Student: How does a nanobody grip a surface crowded with acidic side chains, yet interrupted by basic residues, histidines and a tryptophan? That is the problem at this site on a DUF4157 domain-containing protein.

The target sequence is: MVAAAKPDRFDALEAYVSELQEALGITIWKVTVIREASDVEAWADINPHEQAESAELRVSYDFWKQTPEHQREILAHEMLHIVTARLDQTVESLEEAFGKVAWAVYEPQYVNATERVVDHIAKVLAPNLPLPAFPKA

The starting nanobody is: QVQLQESGGGLVQPGGSLRLSCAASGFTFSYYYMSWVRQAPGEGREWVSTINFDGDSTYYADSVKGRFTIARDNVKNTLYLLMDSLKSDDTAVYYCARHKSLSHPADYWGQGTQVTVSS

Computed backbone of the complex, before any changes:
């Protein structure tokens, strides 16, 4: 009898992301975990495509070294960008109307405000989400 | 124009201490998470520490936790790394980097400052 292969940490990450999507009510989105590590990122990034309802998620080497509680907060932060994706797209569509000069003044302010909101919500919400358990590499 | 300038590196004996500084200009410093990343000769970059917009959350790689302290001064637009109990493994060029958030890759880097831990 052949013993089942141990799931790798990316398989576990895919399963955990699905668990987070259920907890956050965003199961219609297709989230793809990219198996290539981000080079110089702190822990994770997400690239949502609002009209397709799809997103790519990447984690860095250093993400795997964080505590389970911190991994949960990092991923909750990223998943919340899916929740805000339609709002973000609505704002981003104003770039053409503003023109490049006005947009360059506005865009950093919008991004900072959004990141502070997402960071705050992730910190408050994360303790009520499932805790991850990833295999060691 | 965005500038990040590290300073405070040098040669130090094992067990010693150093304080690195990163002076920021050309952007609104408080809008960014800041990180320290290091690179030893012939190695890839290794994340060391990150601090949020206002400094109320700090994060450390396991290899430096308990020995290094990240801090920022948003009035002086300066990021710091206080390094205690230095080991030979800490020898590297140390870079400061800015990120729009946890979800964004570093979009600007400093030139780096050399830290050498040697007896």
């Amino acid at each position: 009898m052949v013993a089942a292969a141990k799931p790798d940490r990316f398989d576990a990450l895919e399963a955990y992301v699905s668990e987070l999507q259920e907890a956050l009510g965003i199961t219609i989105w297709k989230v793809t975990v990219i198996r290539e590590a981000s080079d110089v990122e702190a822990w994770a990034d997400i690239n949502p495509h609002e009209q397709a309802e799809s997103a790519e998620l990447r984690v860095s080497y250093d993400f795997w070294k964080q505590t389970p509680e911190h991994q949960r907060e990092i991923l909750a932060h990223e998943m919340l960008h899916i929740v805000t994706a339609r709002l973000d797209q609505t704002v981003e569509s104003l770039e053409e109307a503003f023109g490049k000069v006005a947009w360059a003044v506005y865009e950093p302010q919008y991004v900072n405000a959004t990141e502070r909101v997402v960071d705050h919500i992730a910190k408050v919400l994360a303790p009520n989400l499932p805790l991850p358990a990833f295999p060691k590499a | 124009q965005v500038q990040l300038q590290e300073s405070g590196g040098g040669l130090v004996q094992p067990g010693g201490s150093l304080r690195l500084s990163c002076a920021a200009s050309g952007f609104t410093f408080s809008y960014y998470y800041m990180s320290w990343v290091r690179q030893a000769p012939g190695e890839g970059r290794e994340w060391v520490s990150t601090i949020n917009f206002d400094g109320d959350s700090t994060y450390y790689a396991d290899s430096v936790k308990g020995r290094f302290t990240i801090a920022r001064d948003n009035v002086k637009n300066t990021l710091y790394l206080l390094m205690d109990s230095l080991k030979s493994d800490d020898t590297a060029v140390y870079y400061c980097a800015r990120h729009k958030s946890l979800s964004h890759p570093a979009d600007y880097w400093g030139q780096g400052t050399q830290v050498t831990v040697s007896s």

Tutor: Covering charged groups strips away their water, so a binder has to offer polar partners while also fitting the nonpolar patches. Every structure and binding outcome here is a prediction from a modeled interface, not a measurement. Numbering runs sequentially along each chain, without an antibody scheme.

Student: The start is our current lead. In its CDR3 loop, Ser103 hydrogen-bonds to target His81 and Glu115. What does Ser103→Tyr do?

Tutor: The variant ranks lower, with no reliable bound structure. A bulky ring probably cannot place its hydroxyl where serine does.

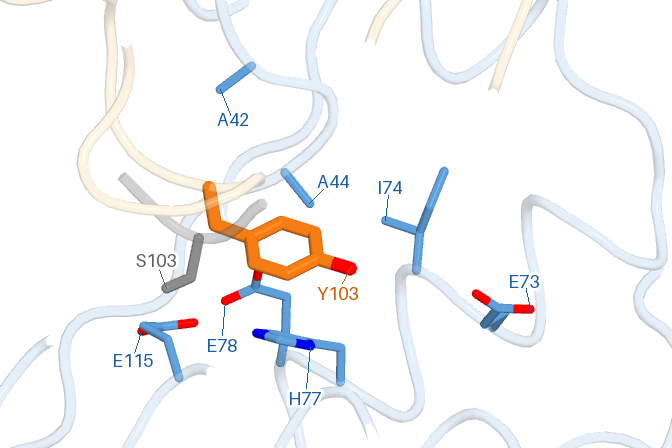
Ser103→Tyr is shown near target His77, Glu78 and Glu115, with the old side chain gray, the new one orange and target residues blue. Only one of the repeated predictions is pictured each time, with dashes for its possible hydrogen bonds; the text goes by what most predictions agree on, which may be fewer bonds.

Student: Binder Tyr31, in CDR1, rests against target Pro108, Gln109 and Asn112. In CDR3, Leu102 meets target Trp43 and His77, while Ala106 has no steady partner. How about Tyr31→Met, Leu102→Trp and Ala106→Asp?

Tutor: Together they give a large predicted loss, and the binder's placement is uncertain. Lost aromatic packing, crowding or an added acid could each contribute.

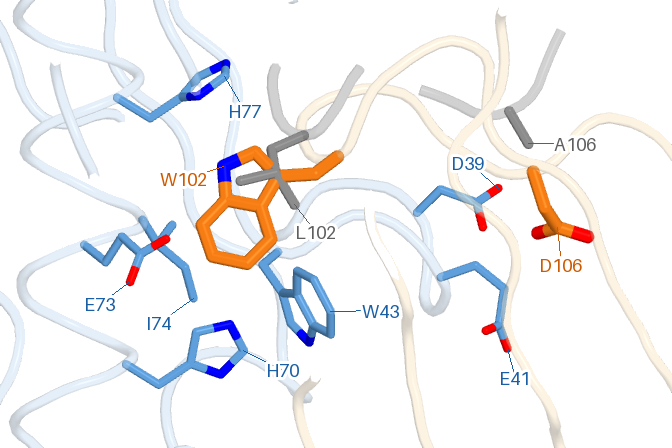
Leu102→Trp and Ala106→Asp appear with target Asp39, Glu41, Trp43 and His77.

Student: In CDR2, Asp54 forms a salt bridge with target Arg116, and Ser57 hydrogen-bonds to target Lys123. CDR3's His104 grazes target Ala44 and Glu115. What of Asp54→Ser, Ser57→Ala and His104→Tyr?

Tutor: That variant ranks far lower and yields no trustworthy pose. Removing two polar contacts may be costly, but their effect cannot be separated from that of the larger ring.

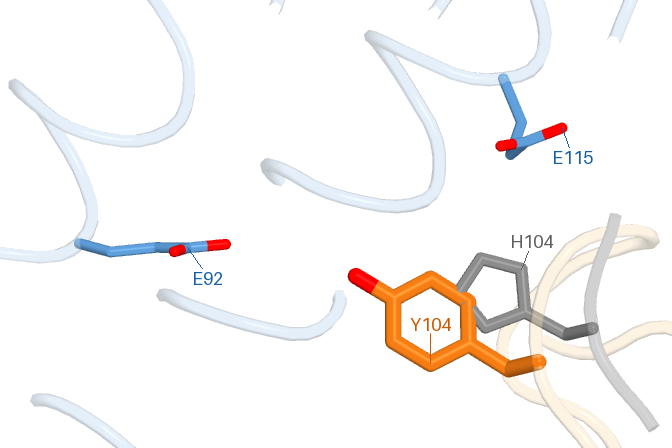
His104→Tyr is drawn with target Glu92 and Glu115.

Student: And His104→Ser alone, given those faint histidine contacts?

Tutor: It is predicted to be neutral, so the current lead stays. The serine only brushes target Ala42 and Ala44. Binder Ser103 gains contacts with target Ala44, while binder Lys100 loses its salt bridge to target Glu107, and such shifts may cancel out.

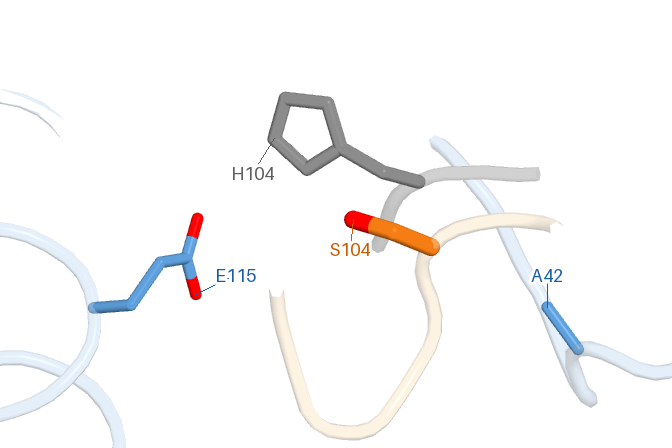
His104→Ser is shown beside target Ala42 and Glu115.

Student: What about Asp54→Gly, at the binder position paired with target Arg116?

Tutor: This ranks lower. There is no dependable structure to inspect, but glycine cannot form the salt bridge and may also loosen CDR2.

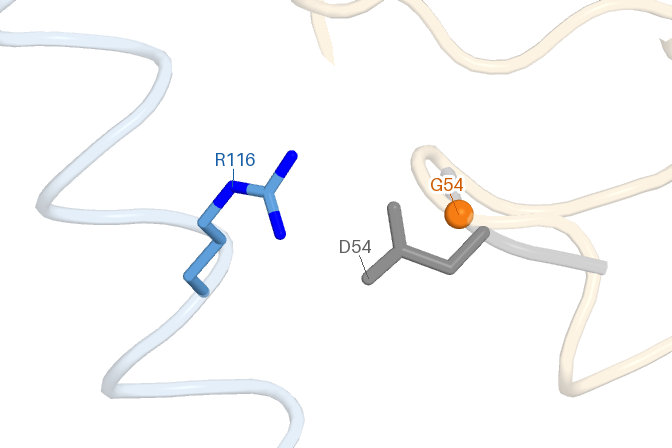
Asp54→Gly appears with target Arg116.

Student: CDR2's Phe53 lies against target Glu115 and Arg116. CDR3's Lys100 pairs with target Glu107 and touches Val111, and binder Ser103 has its two hydrogen bonds. What follows from Phe53→Tyr, Lys100→Trp and Ser103→Tyr?

Tutor: The combination is predicted to be strongly deleterious, leaving the bound geometry unresolved. Tyr103 is already unfavorable alone, and the larger drop suggests a further cost from one or both of the other mutations.

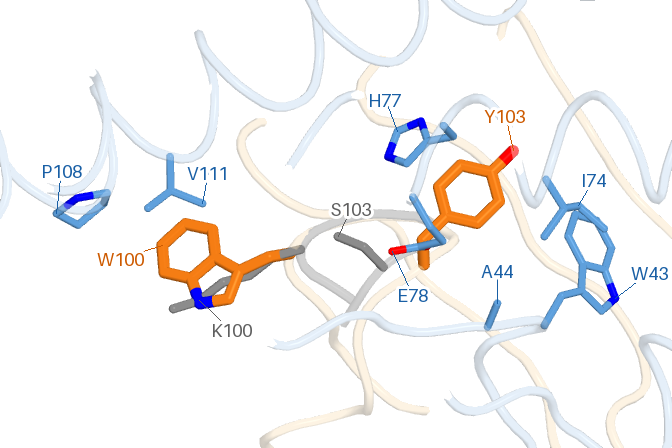
Ser103→Tyr and Lys100→Trp are drawn with target Trp43, His77, Glu78 and Val111.

Student: CDR2's Asn52 just reaches target Asp119 and Lys123. Suppose Asn52→Ile comes with Lys100→Ser and Leu102→Asn, replacing the partners of target Glu107, Val111, Trp43 and His77?

Tutor: The ranking is about level, and the mutations are not kept. Binder Ile52 grazes target Trp43, binder Ser100 has no steady contact, and binder Asn102 skims target Val111 and Glu115. Hydrogen bonds from binder Tyr33 and Ser101 also disappear. The contacts do not explain why this costs so little.

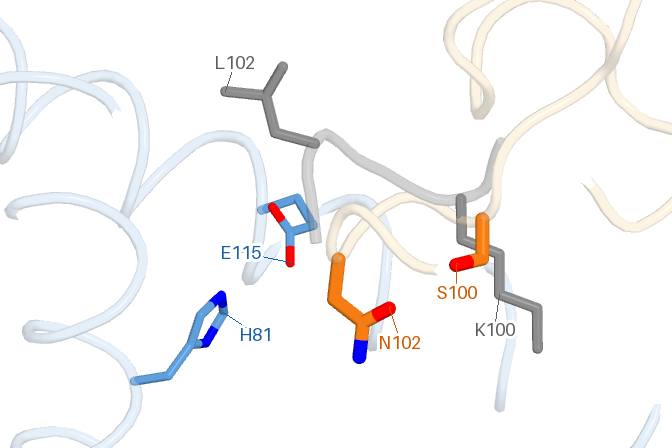
Leu102→Asn and Lys100→Ser appear near target His81 and Glu115, with the old binder overlaid on the new pose.

Student: Binder Ser103 hydrogen-bonds to target His81 and the acidic Glu115. How does Ser103→Arg fare?

Tutor: It ranks far lower, with no credible bound arrangement. The charge looks suitable, but arginine is probably too long for the space.

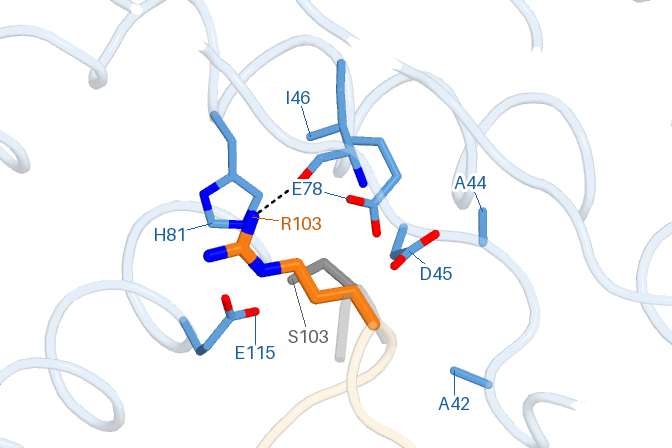
Ser103→Arg is shown among target Asp45, Glu78, His81 and Glu115.

Student: Nearby in CDR3, Ser101 presses against target Glu115 and hydrogen-bonds to it. What does Ser101→Gly do?

Tutor: It brings a predicted gain and becomes the current lead. Glycine hardly contacts Glu115, but binder Tyr31 gains a backbone hydrogen bond to target Asn112, binder Tyr33 settles against target Asp119, and binder Leu102 reaches target Ile74. A smaller, more flexible residue may let the surrounding loops seat more closely.

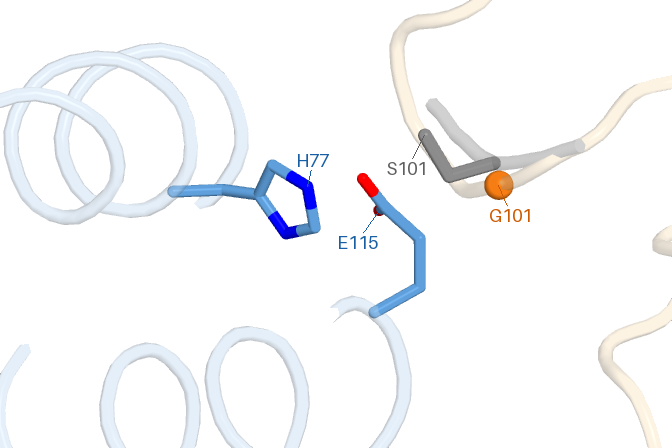
Ser101→Gly is drawn with target His77 and Glu115.

Student: Binder Leu102 now touches target Trp43, Ile74 and His77. What happens with Leu102→Lys?

Tutor: The variant ranks higher and takes over as the current lead. Lysine keeps those contacts, adds packing and a hydrogen bond with target His70, and forms a salt bridge with target Glu73. Its hydrocarbon stem apparently does leucine's job while its amine reaches polar partners on the helix.

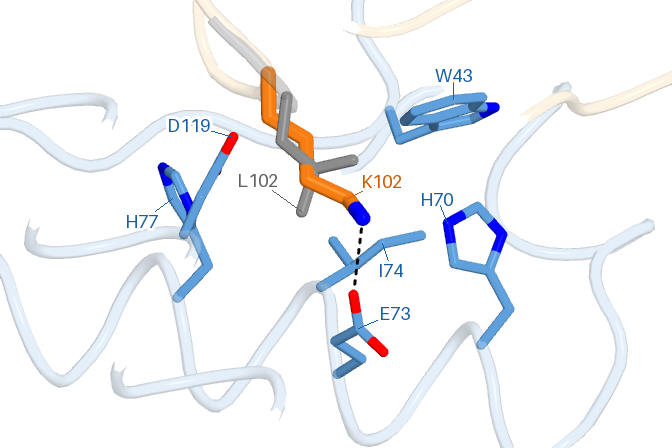
Leu102→Lys appears with target Trp43, His70, Glu73, Ile74 and His77.

Student: In this lead, binder Ala106 sits against Glu41 in a target loop. And Ala106→Tyr?

Tutor: The prediction is essentially unchanged, so the current lead stands. Tyr106 makes a backbone-to-backbone hydrogen bond with target Val40 and leans on Ala42. However, target Glu41 loses its salt bridge to binder framework Arg45 and its contacts with binder His99, which looks like an even trade.

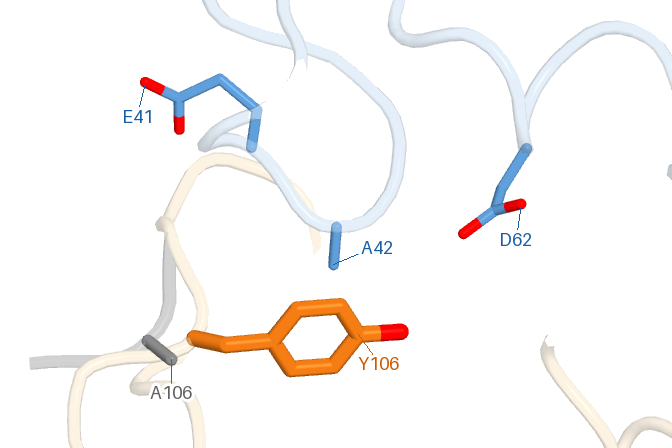
Ala106→Tyr is shown with target Glu41, Ala42 and Asp62.

Student: Binder Lys100 still meets target Glu107 and Val111, while binder Pro105 and Ala106 touch target Asp39 and Glu41, respectively. What about Lys100→Arg, Pro105→Arg and Ala106→Tyr?

Tutor: This is predicted to be beneficial, and all three enter the current lead. Arg100 keeps lysine's partners. Arg105 forms a salt bridge with target Glu41 and lies against Asp45, though close to the target's positive Arg58. Binder Tyr106 and His104 gain backbone hydrogen bonds to target Val40 and Ala42, respectively. Arg105 may compensate for the Glu41 pairing that binder Arg45 again loses, but the gain belongs to the trio.

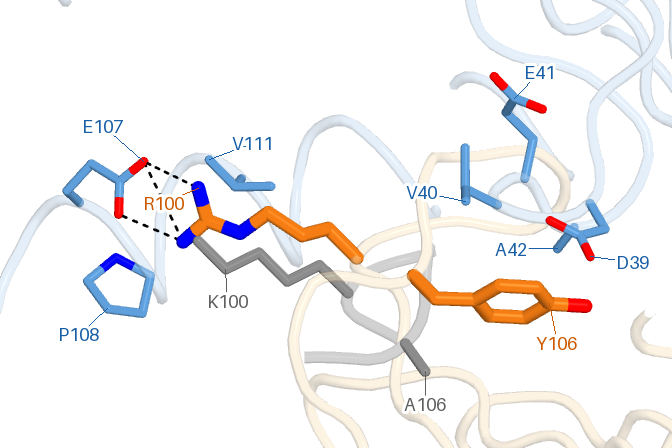
Lys100→Arg and Ala106→Tyr are drawn with target Val40, Glu41, Ala42, Glu107 and Val111.

Student: With binder Arg105 near target Glu41, Asp45 and Arg58, what does Arg105→Glu do?

Tutor: The predicted loss is large. Glutamate touches target Val40 but puts its negative charge near Glu41, and binder Arg100 loses both its partners. Turning attraction into repulsion probably disturbs CDR3 more widely.

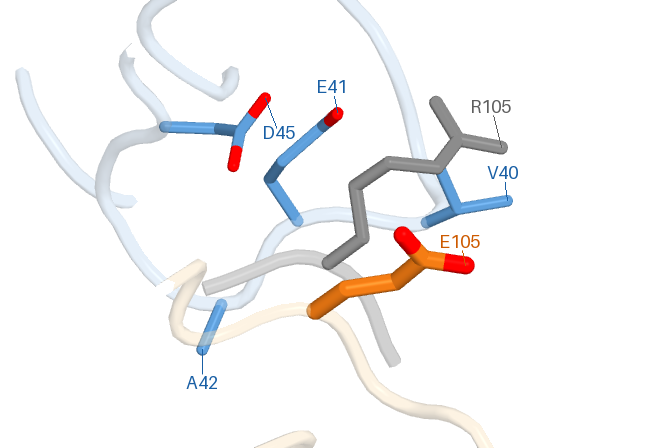
Arg105→Glu appears beside target Val40, Glu41 and Asp45.

Student: Binder Tyr31 covers target Pro108, Gln109 and Asn112, CDR2's Tyr59 meets target Trp43 and His70, and binder Arg105 pairs with target Glu41. How do Tyr31→Gly, Tyr59→His and Arg105→Lys compare?

Tutor: They rank far below the current lead. Gly31 retains only a faint contact with target Asn112, whereas His59 keeps its packing and adds a hydrogen bond to target His70. Lys105 merely skims the target loop and makes no salt bridge, despite its charge. The losses at 31 and 105 are plausible causes, though neither is isolated.

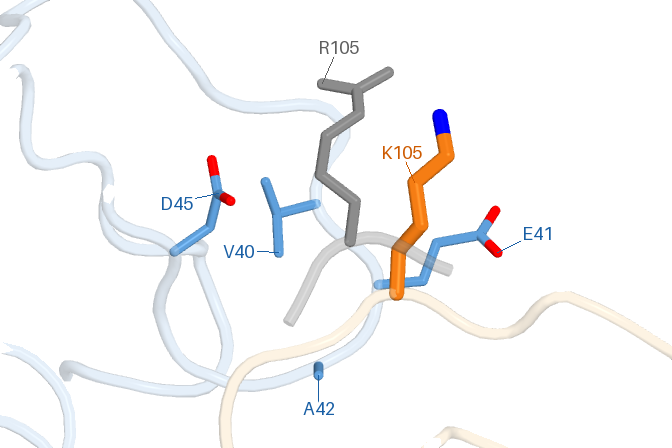
Arg105→Lys is shown with target Val40, Glu41, Ala42 and Asp45.

Student: Binder Ser103 now rests on target Ala44 and hydrogen-bonds to Glu78. What about Ser103→Asp?

Tutor: It is predicted to be deleterious. Aspartate hydrogen-bonds to target His77 and His81, but sits near target Glu78 and Glu115. Repulsion from those acids likely outweighs the new bonds.

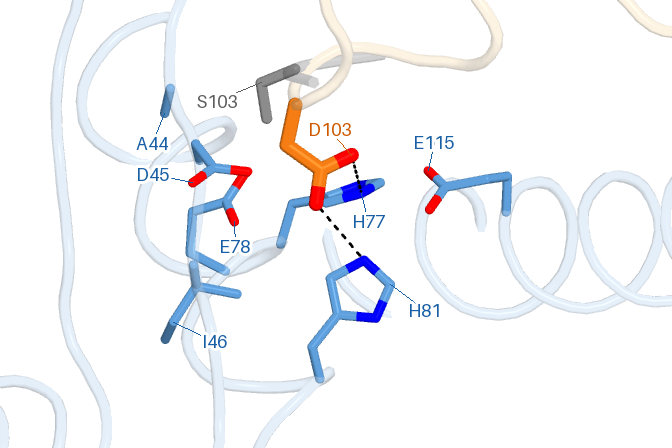
Ser103→Asp is drawn among target His77, Glu78, His81 and Glu115.

Student: And Ser103→Tyr in this setting, where the serine's partners are target Ala44 and Glu78?

Tutor: Here it ranks far lower. Tyrosine lies against target Asp45 instead, and binder Lys102 loses its packing with target Trp43 and its hydrogen bond to His70. The ring seems to force the loop out of position.

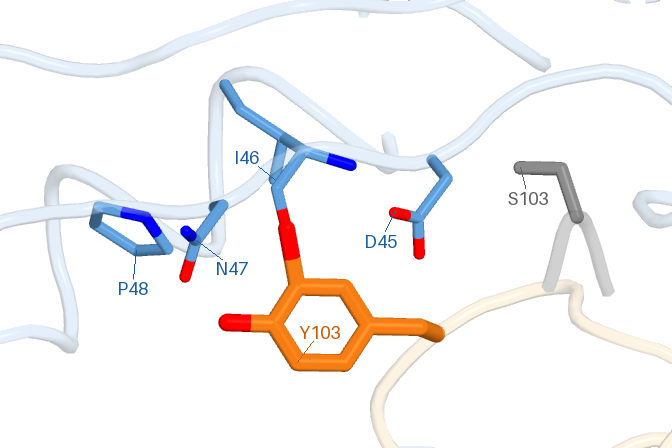
Ser103→Tyr appears near target Asp45, Ile46, Asn47 and Pro48, with the old binder overlaid on the new pose.

Student: Beside that serine, binder His104 bonds backbone to backbone with target Ala42 and Ala44, and binder Arg105 pairs with target Glu41. What of Ser103→Tyr, His104→Arg and Arg105→Phe?

Tutor: The result is a large predicted loss, with no pose reliable enough to read. Bulk at 103 and removal of the salt bridge at 105 are reasonable suspects, while the role of Arg104 is unknown.

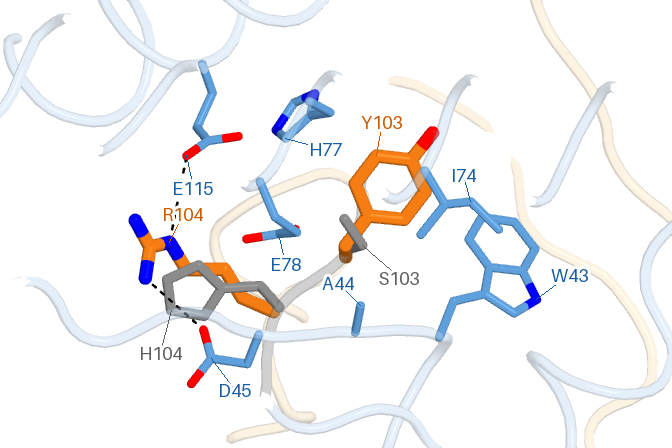
Ser103→Tyr and His104→Arg are shown with target Trp43, Ala44, Asp45, His77 and Glu78.

Student: Which design ranks highest overall?

Tutor: The one carrying Lys100→Arg, Ser101→Gly, Leu102→Lys, Pro105→Arg and Ala106→Tyr. It ranks far above the start, and its interface is predicted with confidence.

Its sequence is: QVQLQESGGGLVQPGGSLRLSCAASGFTFSYYYMSWVRQAPGEGREWVSTINFDGDSTYYADSVKGRFTIARDNVKNTLYLLMDSLKSDDTAVYYCARHRGKSHRYDYWGQGTQVTVSS

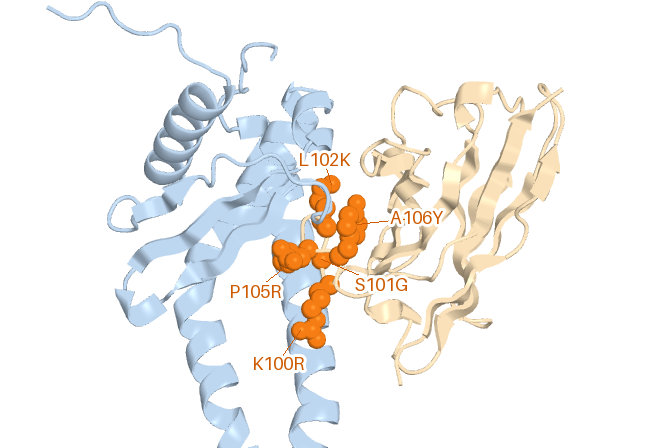
The whole final complex has the target in pale blue, the binder in pale orange and side chains that differ from the start as orange spheres.

Student: So what does this target want from a binder?

Tutor: The predictions favor a CDR3 with long, positive side chains placed where they reach target acids. Binder Lys102 pairs with target Glu73 while lying against Trp43, and binder Arg105 pairs with target Glu41. Binder Arg100 meets target Glu107, although some variants lose that position's salt bridge without ranking lower. Glycine is favored over serine at 101, and the backbones at 104 and 106 fasten the loop along target Val40 to Ala44.

Outside CDR3, the favored design keeps an acid at 54 for target Arg116. It also keeps aromatic packing, with binder Tyr31 and Phe53 along a target helix and binder Trp47 and Tyr59 around target Trp43, though no variant isolates these rings.

Position 103 is best left small and polar, since tyrosine, arginine and aspartate all rank below serine. The predictions argue against bulk there, against acids at 103 or 105, and against assuming that a positive charge or an extra hydrogen bond helps when the side chain does not suit its surroundings.